Scientist: The target is beta-alanyl-CoA:ammonia lyase from Actinomycetota, possibly one domain of it: MELYGDVATELCIRSDGDEGLFAAYSSVEFLAPLHAGDFVEVRGRIVRTGTTSREISFEAYRYATPRPEVNASAADILDHPELAGRATGTCVVKKDRQRR

The starting design is an 86-residue minibinder: FVEKVRRIAEEIIRKRLGKPSGTMQLILFFILMLAMAAQNMSKEEAKKELEKLEKKTVKFLDKNGLEKDKEVTEEIFEAVKKLVDQ

Predicted complex (target, then binder):
Amino acid sequence: MELYGDVATELCIRSDGDEGLFAAYSSVEFLAPLHAGDFVEVRGRIVRTGTTSREISFEAYRYATPRPEVNASAADILDHPELAGRATGTCVVKKDRQRR
Amino acid sequence: FVEKVRRIAEEIIRKRLGKPSGTMQLILFFILMLAMAAQNMSKEEAKKELEKLEKKTVKFLDKNGLEKDKEVTEEIFEAVKKLVDQ
């Protein structure tokens, strides 16, 4: 669950000192299928800052793949993480709650 | 509400798939982010946003021949929309 809910909150805390409220997606794109056992990282960054809004870009990368032929826990890190999906959304932090 | 969405979606995934694909995990991530946003929407807006996300997700799964993931995804979205109506 660490990948699922906390990326936007963490970015707003880093930017404003407040959790903020995720308000909406403006886009969601699925670019490549991800298989069972693939290791996926969701990266988030603020790409635009308004007075009370922060536009956040999310990118999901496959960065490792399992190697079950080697053993049950084996996995290889990819030389070039593969972009599998992305999204853009807006987080809102009211001005009276901005601490930075 | 978001906790209910998480529990229902994870239960459906576990029952139908056992171990989710990376794609199903990413779909769940987007569903949970939208569930957080839905708390600040009207029920009508929340359902519209869920339907938009569902259509994009199902189209992708269908295009890639991921039929079982598609069926599970549709079941999750139906359950989440019912929670919104509640």
């Amino acid at each position: 669950m660490e990948l699922y809910g906390d990326v936007a909150t963490e970015l707003c805390i880093r930017s404003d000192g407040d959790e903020g409220l995720f308000a909406a997606y403006s886009s969601v794109e699925f670019l490549a299928p991800l298989h069972a056992g693939d290791f996926v990282e969701v990266r988030g960054r603020i790409v635009r800052t308004g007075t009370t809004s922060r536009e956040i870009s999310f990118e999901a990368y496959r960065y490792a793949t399992p190697r079950p032929e080697v053993n049950a826990s084996a996995a290889d890190i990819l030389d070039h993480p593969e972009l599998a999906g992305r999204a853009t959304g807006t987080c809102v932090v009211k001005k009276d709650r901005q601490r930075r | 509400f978001v906790e209910k969405v998480r529990r229902i979606a994870e239960e459906i995934i576990r029952k139908r798939l056992g171990k989710p694909s990376g794609t199903m995990q990413l779909i769940l991530f987007f569903i949970l982010m939208l569930a957080m946003a839905a708390q600040n929407m009207s029920k009508e807006e929340a359902k519209k946003e869920l339907e938009k996300l569902e259509k994009k997700t199902v189209k992708f799964l269908d295009k890639n021949g991921l039929e079982k993931d598609k069926e599970v995804t549709e079941e999750i979205f139906e359950a989440v929309k019912k929670l919104v109506d509640q």

Where do they meet?

Colleague: The binder's second and third helices lie against a site that includes the target's helical Tyr4 and Gly5, strand residues Phe22, Tyr25, Val28 and Phe30, and the loop from Leu31 to Gly37. Every structure and outcome here is computed, with no binding measurements involved.

Scientist: What does E10Q do in the binder's first helix?

Colleague: It performs like the starting design in silico. Glu10 rests against target Met1, while glutamine finds no steady partner, so that contact seems dispensable. The start remains the baseline, our best design so far.

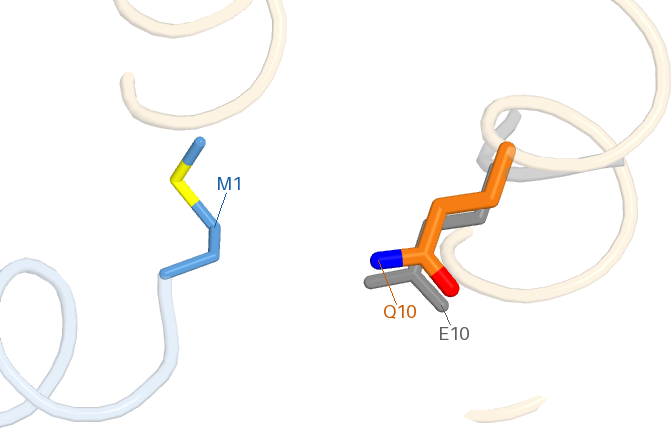
E10Q is shown near target Met1, with the old side chain gray, the new one orange and the target blue. In every panel, a dashed line is a polar contact in that particular model; a bond that most other predictions lack is treated as absent in the text.

Scientist: And L66I, in a binder loop?

Colleague: The prediction is essentially unchanged. Either side chain only grazes target Pro33, and Leu66 stays.

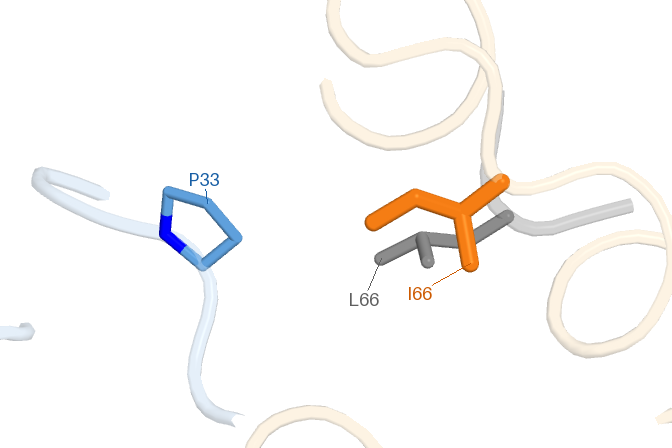
L66I is shown beside target Pro33.

Scientist: What about Q25K in the second helix?

Colleague: This mutant ties with the baseline and is set aside. Gln25 has no steady target contact, whereas lysine brushes target Tyr4. Binder Met33 also reaches target Ala8, without evident benefit.

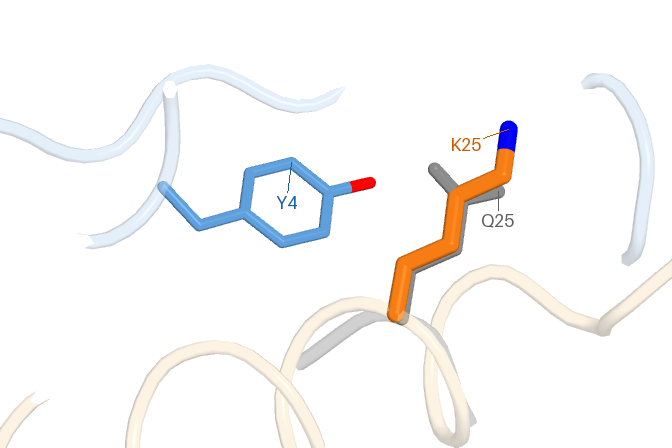
Q25K is shown with target Tyr4.

Scientist: How does the loop substitution P20W fare?

Colleague: It comes out level, so Pro20 stays. Proline skims target Ala36, and the much larger tryptophan merely skims Ala36 and Gly37. Binder Lys56 loses its hydrogen bond to the backbone of target Val28.

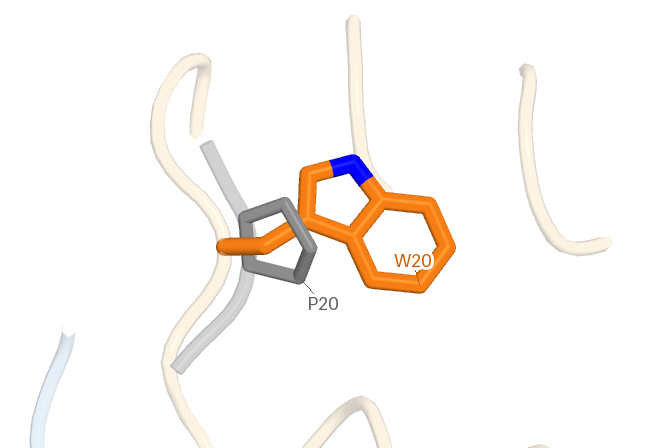
P20W is shown with no target residue close enough to draw.

Scientist: What happens with P20F/G22H/I27M?

Colleague: It underperforms in silico and cannot be placed reliably on the target. In the baseline, binder Gly22 hydrogen-bonds backbone to backbone with target Leu34 and His35, and binder Ile27 lies against target Phe30. Histidine may crowd that close backbone pairing, but no substitution can be blamed individually.

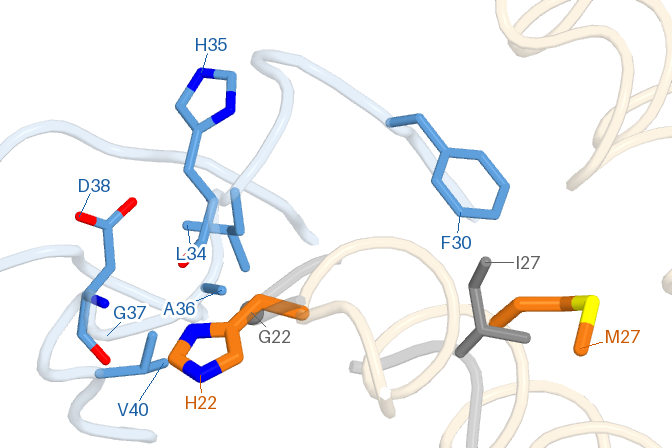
G22H and I27M are shown with target residues including Phe30, Leu34 and His35.

Scientist: And L66P?

Colleague: It matches the baseline and is not kept. The faint touch on target Pro33 disappears, as do links from binder Lys56, Thr57 and Asn64 to target Val28, Phe30 and Pro33, respectively. The contacts don't explain why this costs so little.

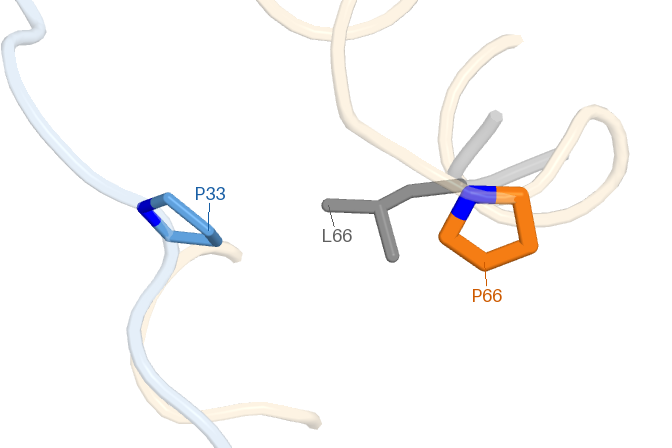
L66P is shown near target Pro33.

Scientist: What comes of S21N/L28M/L66I?

Colleague: There is no clear change, so the baseline stands. Asn21 settles against target Ala36, which serine only brushes, while binder position 28 stays off the interface and 66 at its fringe. Elsewhere, gains and losses may cancel: binder Met36 meets target Phe22, for instance, but binder Phe30 leaves target Tyr25.

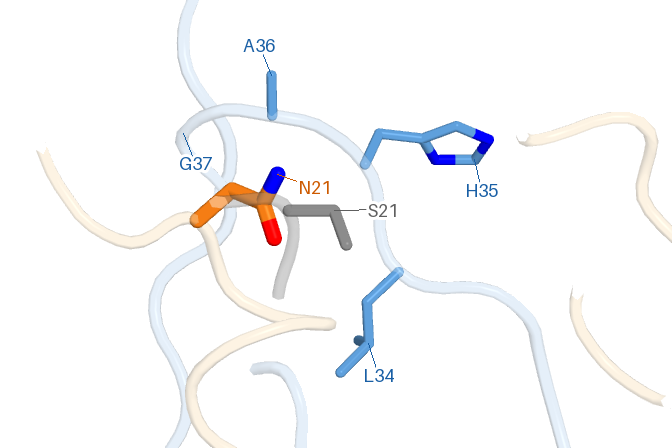
S21N is shown beside target Leu34, His35, Ala36 and Gly37.

Scientist: How about M33F/L53M/F60E, across the second and third helices?

Colleague: This mutant underperforms in silico, with no trustworthy placement. In the baseline, binder Met33 fits among target Gly5, Phe22, Tyr25 and Phe58, binder Leu53 meets target Val28, and binder Phe60 covers target Phe30, Ala32 and Pro33. A rigid ring or a charge could disturb these largely nonpolar contacts, though the effects are inseparable.

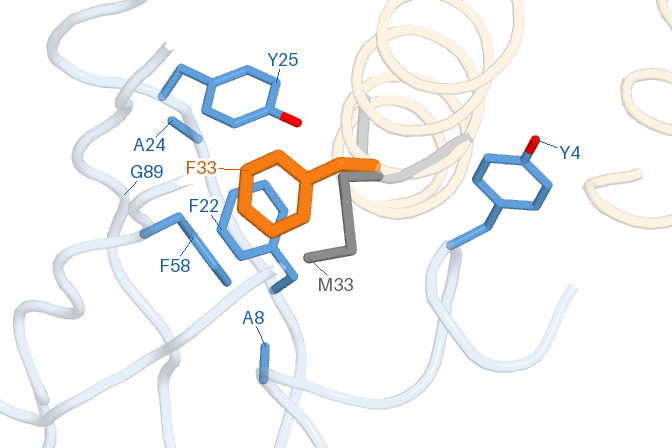
M33F is laid onto the earlier design's pose, near target Tyr4, Phe22, Tyr25 and Phe58.

Scientist: What does F29D do in the second helix?

Colleague: It outperforms the baseline by a wide margin in silico and replaces it. Phe29 lies against target Tyr4, Val42 and Phe58. Aspartate instead touches target Leu3 and Tyr4 and hydrogen-bonds to the backbone of Tyr4 and Gly5. Backbone NH groups at the start of a helix lack their usual partners, so the carboxylate probably caps this target helix.

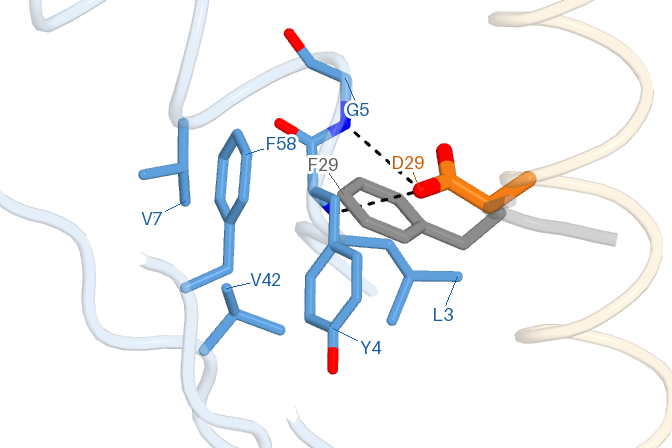
F29D is shown with target Leu3, Tyr4, Gly5, Val42 and Phe58.

Scientist: From there, what about F30I/M41W/F60E?

Colleague: In silico, it underperforms badly. Ile30 keeps most of phenylalanine's partners but loses target Ala87, and binder position 41 still just grazes target Ala23. Glu60 gives up target Leu31, Ala32 and Pro33 and sits by target Glu29 and Phe30. Lost ring packing and neighboring negative charges may both hurt, but no substitution is isolated.

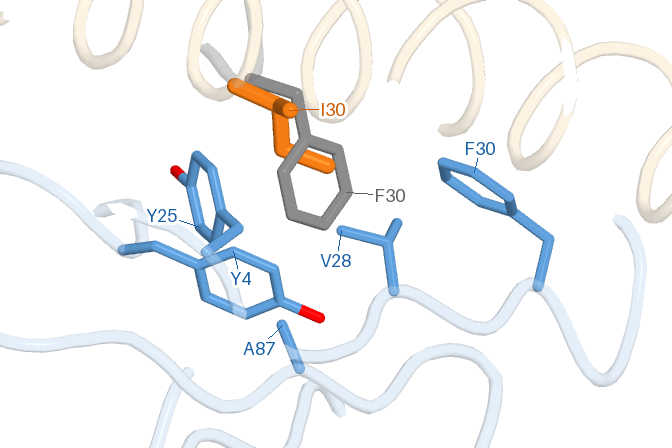
F30I is shown among target Tyr4, Tyr25, Val28, Phe30 and Ala87.

Scientist: And L26R/D29S/F60G?

Colleague: The baseline far outperforms this mutant in silico. Arg26 retains leucine's contacts with target Tyr4 and Phe30 and adds hydrogen bonds to Tyr4 and the target's Glu29 backbone. However, Ser29 loses aspartate's backbone bonds, and Gly60 scarcely reaches target Phe30. Those losses plausibly dominate, although arginine's charge may also suit its surroundings poorly.

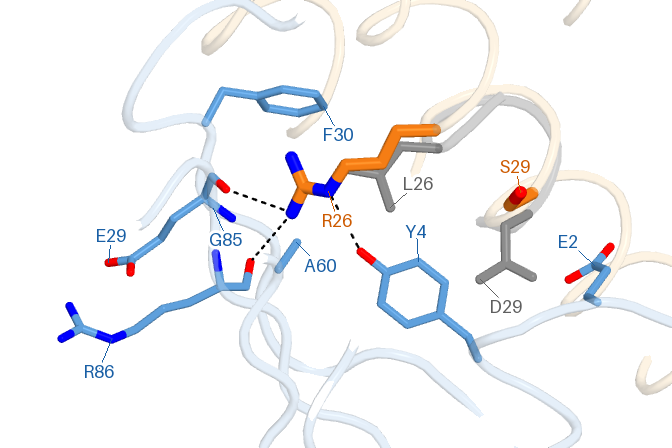
L26R and D29S are shown with target residues including Glu2, Tyr4, Glu29 and Phe30.

Scientist: How does Q25I/F30L/E44K fare?

Colleague: It strongly outperforms in silico, and all three substitutions enter the baseline. Ile25 contacts target Met1, as glutamine does in the preceding baseline, and binder position 44 remains away from the target. Leu30 keeps target Tyr4, Tyr25, Val28 and Phe30 but drops Ala87. Leucine may fit more comfortably, but such similar contacts don't reveal which substitution matters.

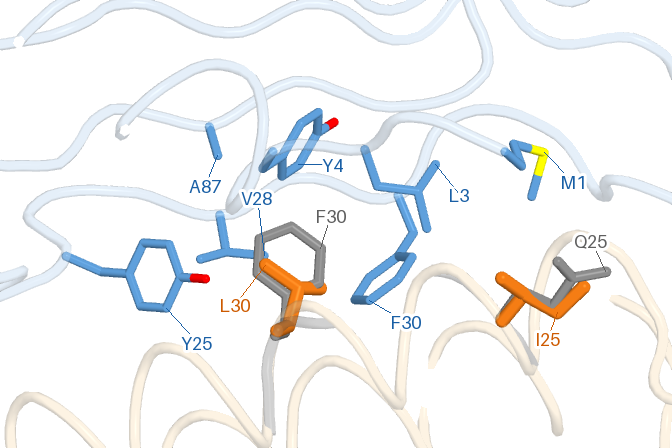
F30L and Q25I are shown with target residues including Met1, Tyr4, Tyr25, Val28 and Phe30.

Scientist: What about T57A in the third helix?

Colleague: The mutant outperforms in silico and becomes the baseline. Both side chains rest on target Phe30, so the contacts alone offer no explanation. Alanine favors helices and removes a hydroxyl near a nonpolar ring, either of which might help.

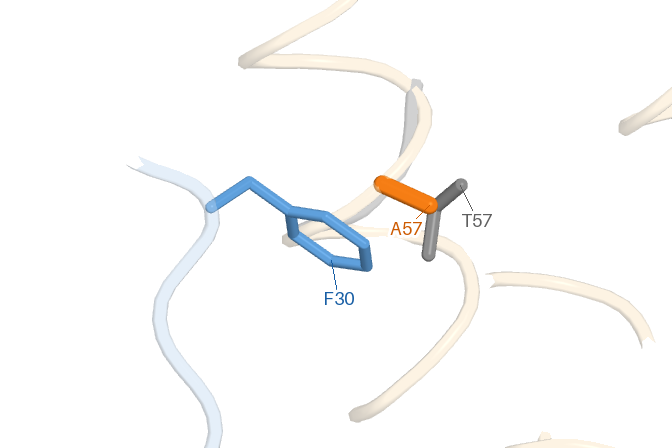
T57A is shown against target Phe30.

Scientist: And L26I in the second helix?

Colleague: It makes no appreciable difference, and Leu26 stays. Leucine contacts target Tyr4 and Phe30, whereas isoleucine meets target Leu34, apparently an even trade of nonpolar packing.

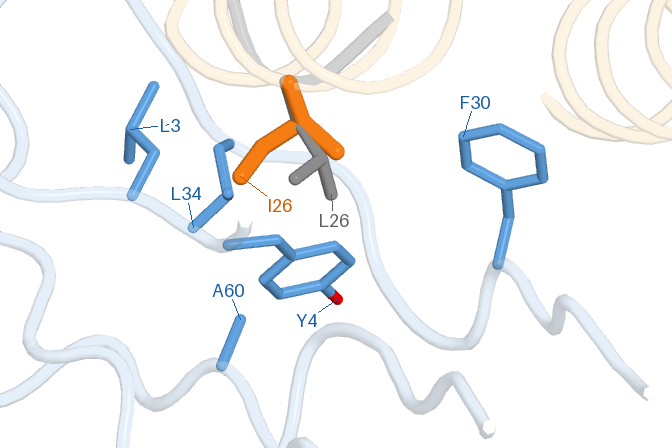
L26I is shown with target Leu3, Tyr4, Phe30, Leu34 and Ala60.

Scientist: What happens with D29I?

Colleague: It underperforms heavily in silico, so Asp29 remains. Isoleucine still touches target Tyr4, but its side chain cannot hydrogen-bond to the backbone there, and binder Leu26 and Leu30 lose contact with that tyrosine. With phenylalanine also faring far worse than aspartate, this supports the helix-capping interpretation.

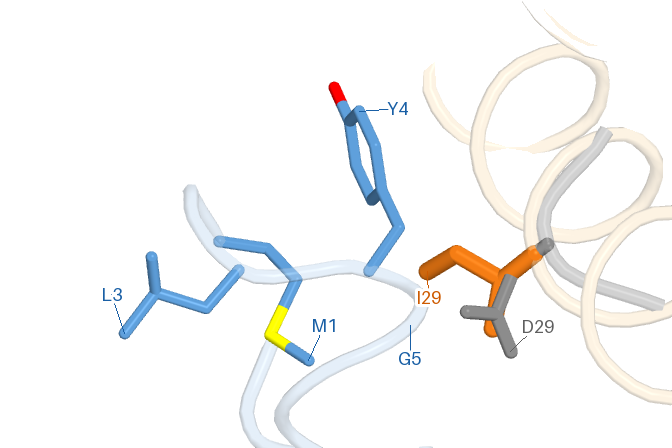
D29I is shown beside target Met1, Leu3, Tyr4 and Gly5.

Scientist: What does L30F do?

Colleague: Restoring phenylalanine makes the design underperform by a large margin in silico, so Leu30 stays. The ring keeps leucine's partners and regains target Ala87, yet perhaps fits with more strain. Because this substitution comes alone, it suggests that leucine contributes substantially to the gain from Q25I/F30L/E44K.

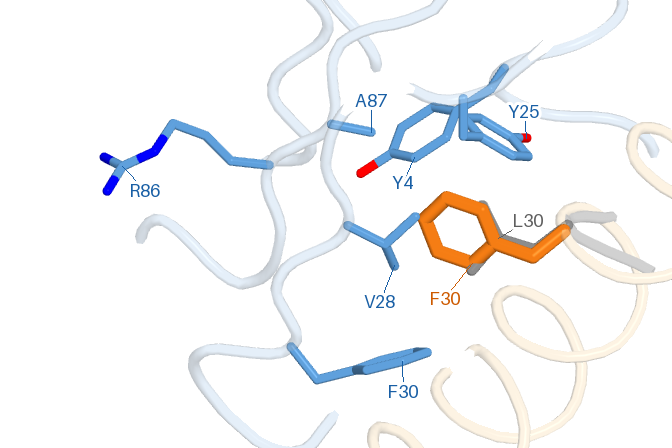
L30F is shown among target Tyr4, Tyr25, Val28, Phe30 and Ala87.

Scientist: Which design is best overall?

Colleague: The one carrying Q25I/F29D/F30L/E44K/T57A, which far outperforms the start in silico and has a confidently predicted interface: FVEKVRRIAEEIIRKRLGKPSGTMILILDLILMLAMAAQNMSKKEAKKELEKLEKKAVKFLDKNGLEKDKEVTEEIFEAVKKLVDQ

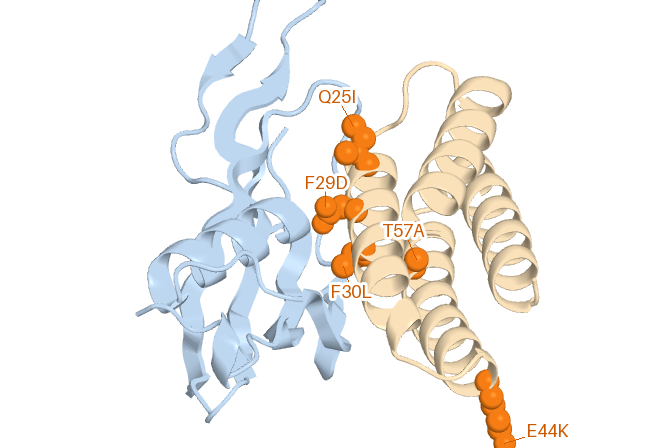
The final complex is shown with the target pale blue, the binder pale orange and the substituted side chains as orange spheres.

Scientist: So what does this target want from a binder?

Colleague: The predictions favor a largely nonpolar face anchored by hydrogen bonds to the target's backbone. The clearest preferences are aspartate at binder position 29, bonding to target Tyr4 and Gly5, and leucine at binder position 30, among target Tyr4, Tyr25, Val28 and Phe30. Alanine is preferred to threonine at binder position 57, and 26 accepts leucine or isoleucine.

Other contacts look worth preserving, though no single substitution tests them. Binder Gly22 and Thr23 pair with the target backbone around Leu34, flexible binder Met33 lies against target Phe22 and Tyr25, and aromatic binder Phe60 spans target Phe30 through Pro33.

The predictions argue against bulky nonpolar side chains at binder position 29 and phenylalanine at 30. Less certainly, they discourage enlarging binder Gly22 or stripping the ring from Phe60. Changes confined to the fringe offer little, and extra contacts alone do not promise stronger predicted binding.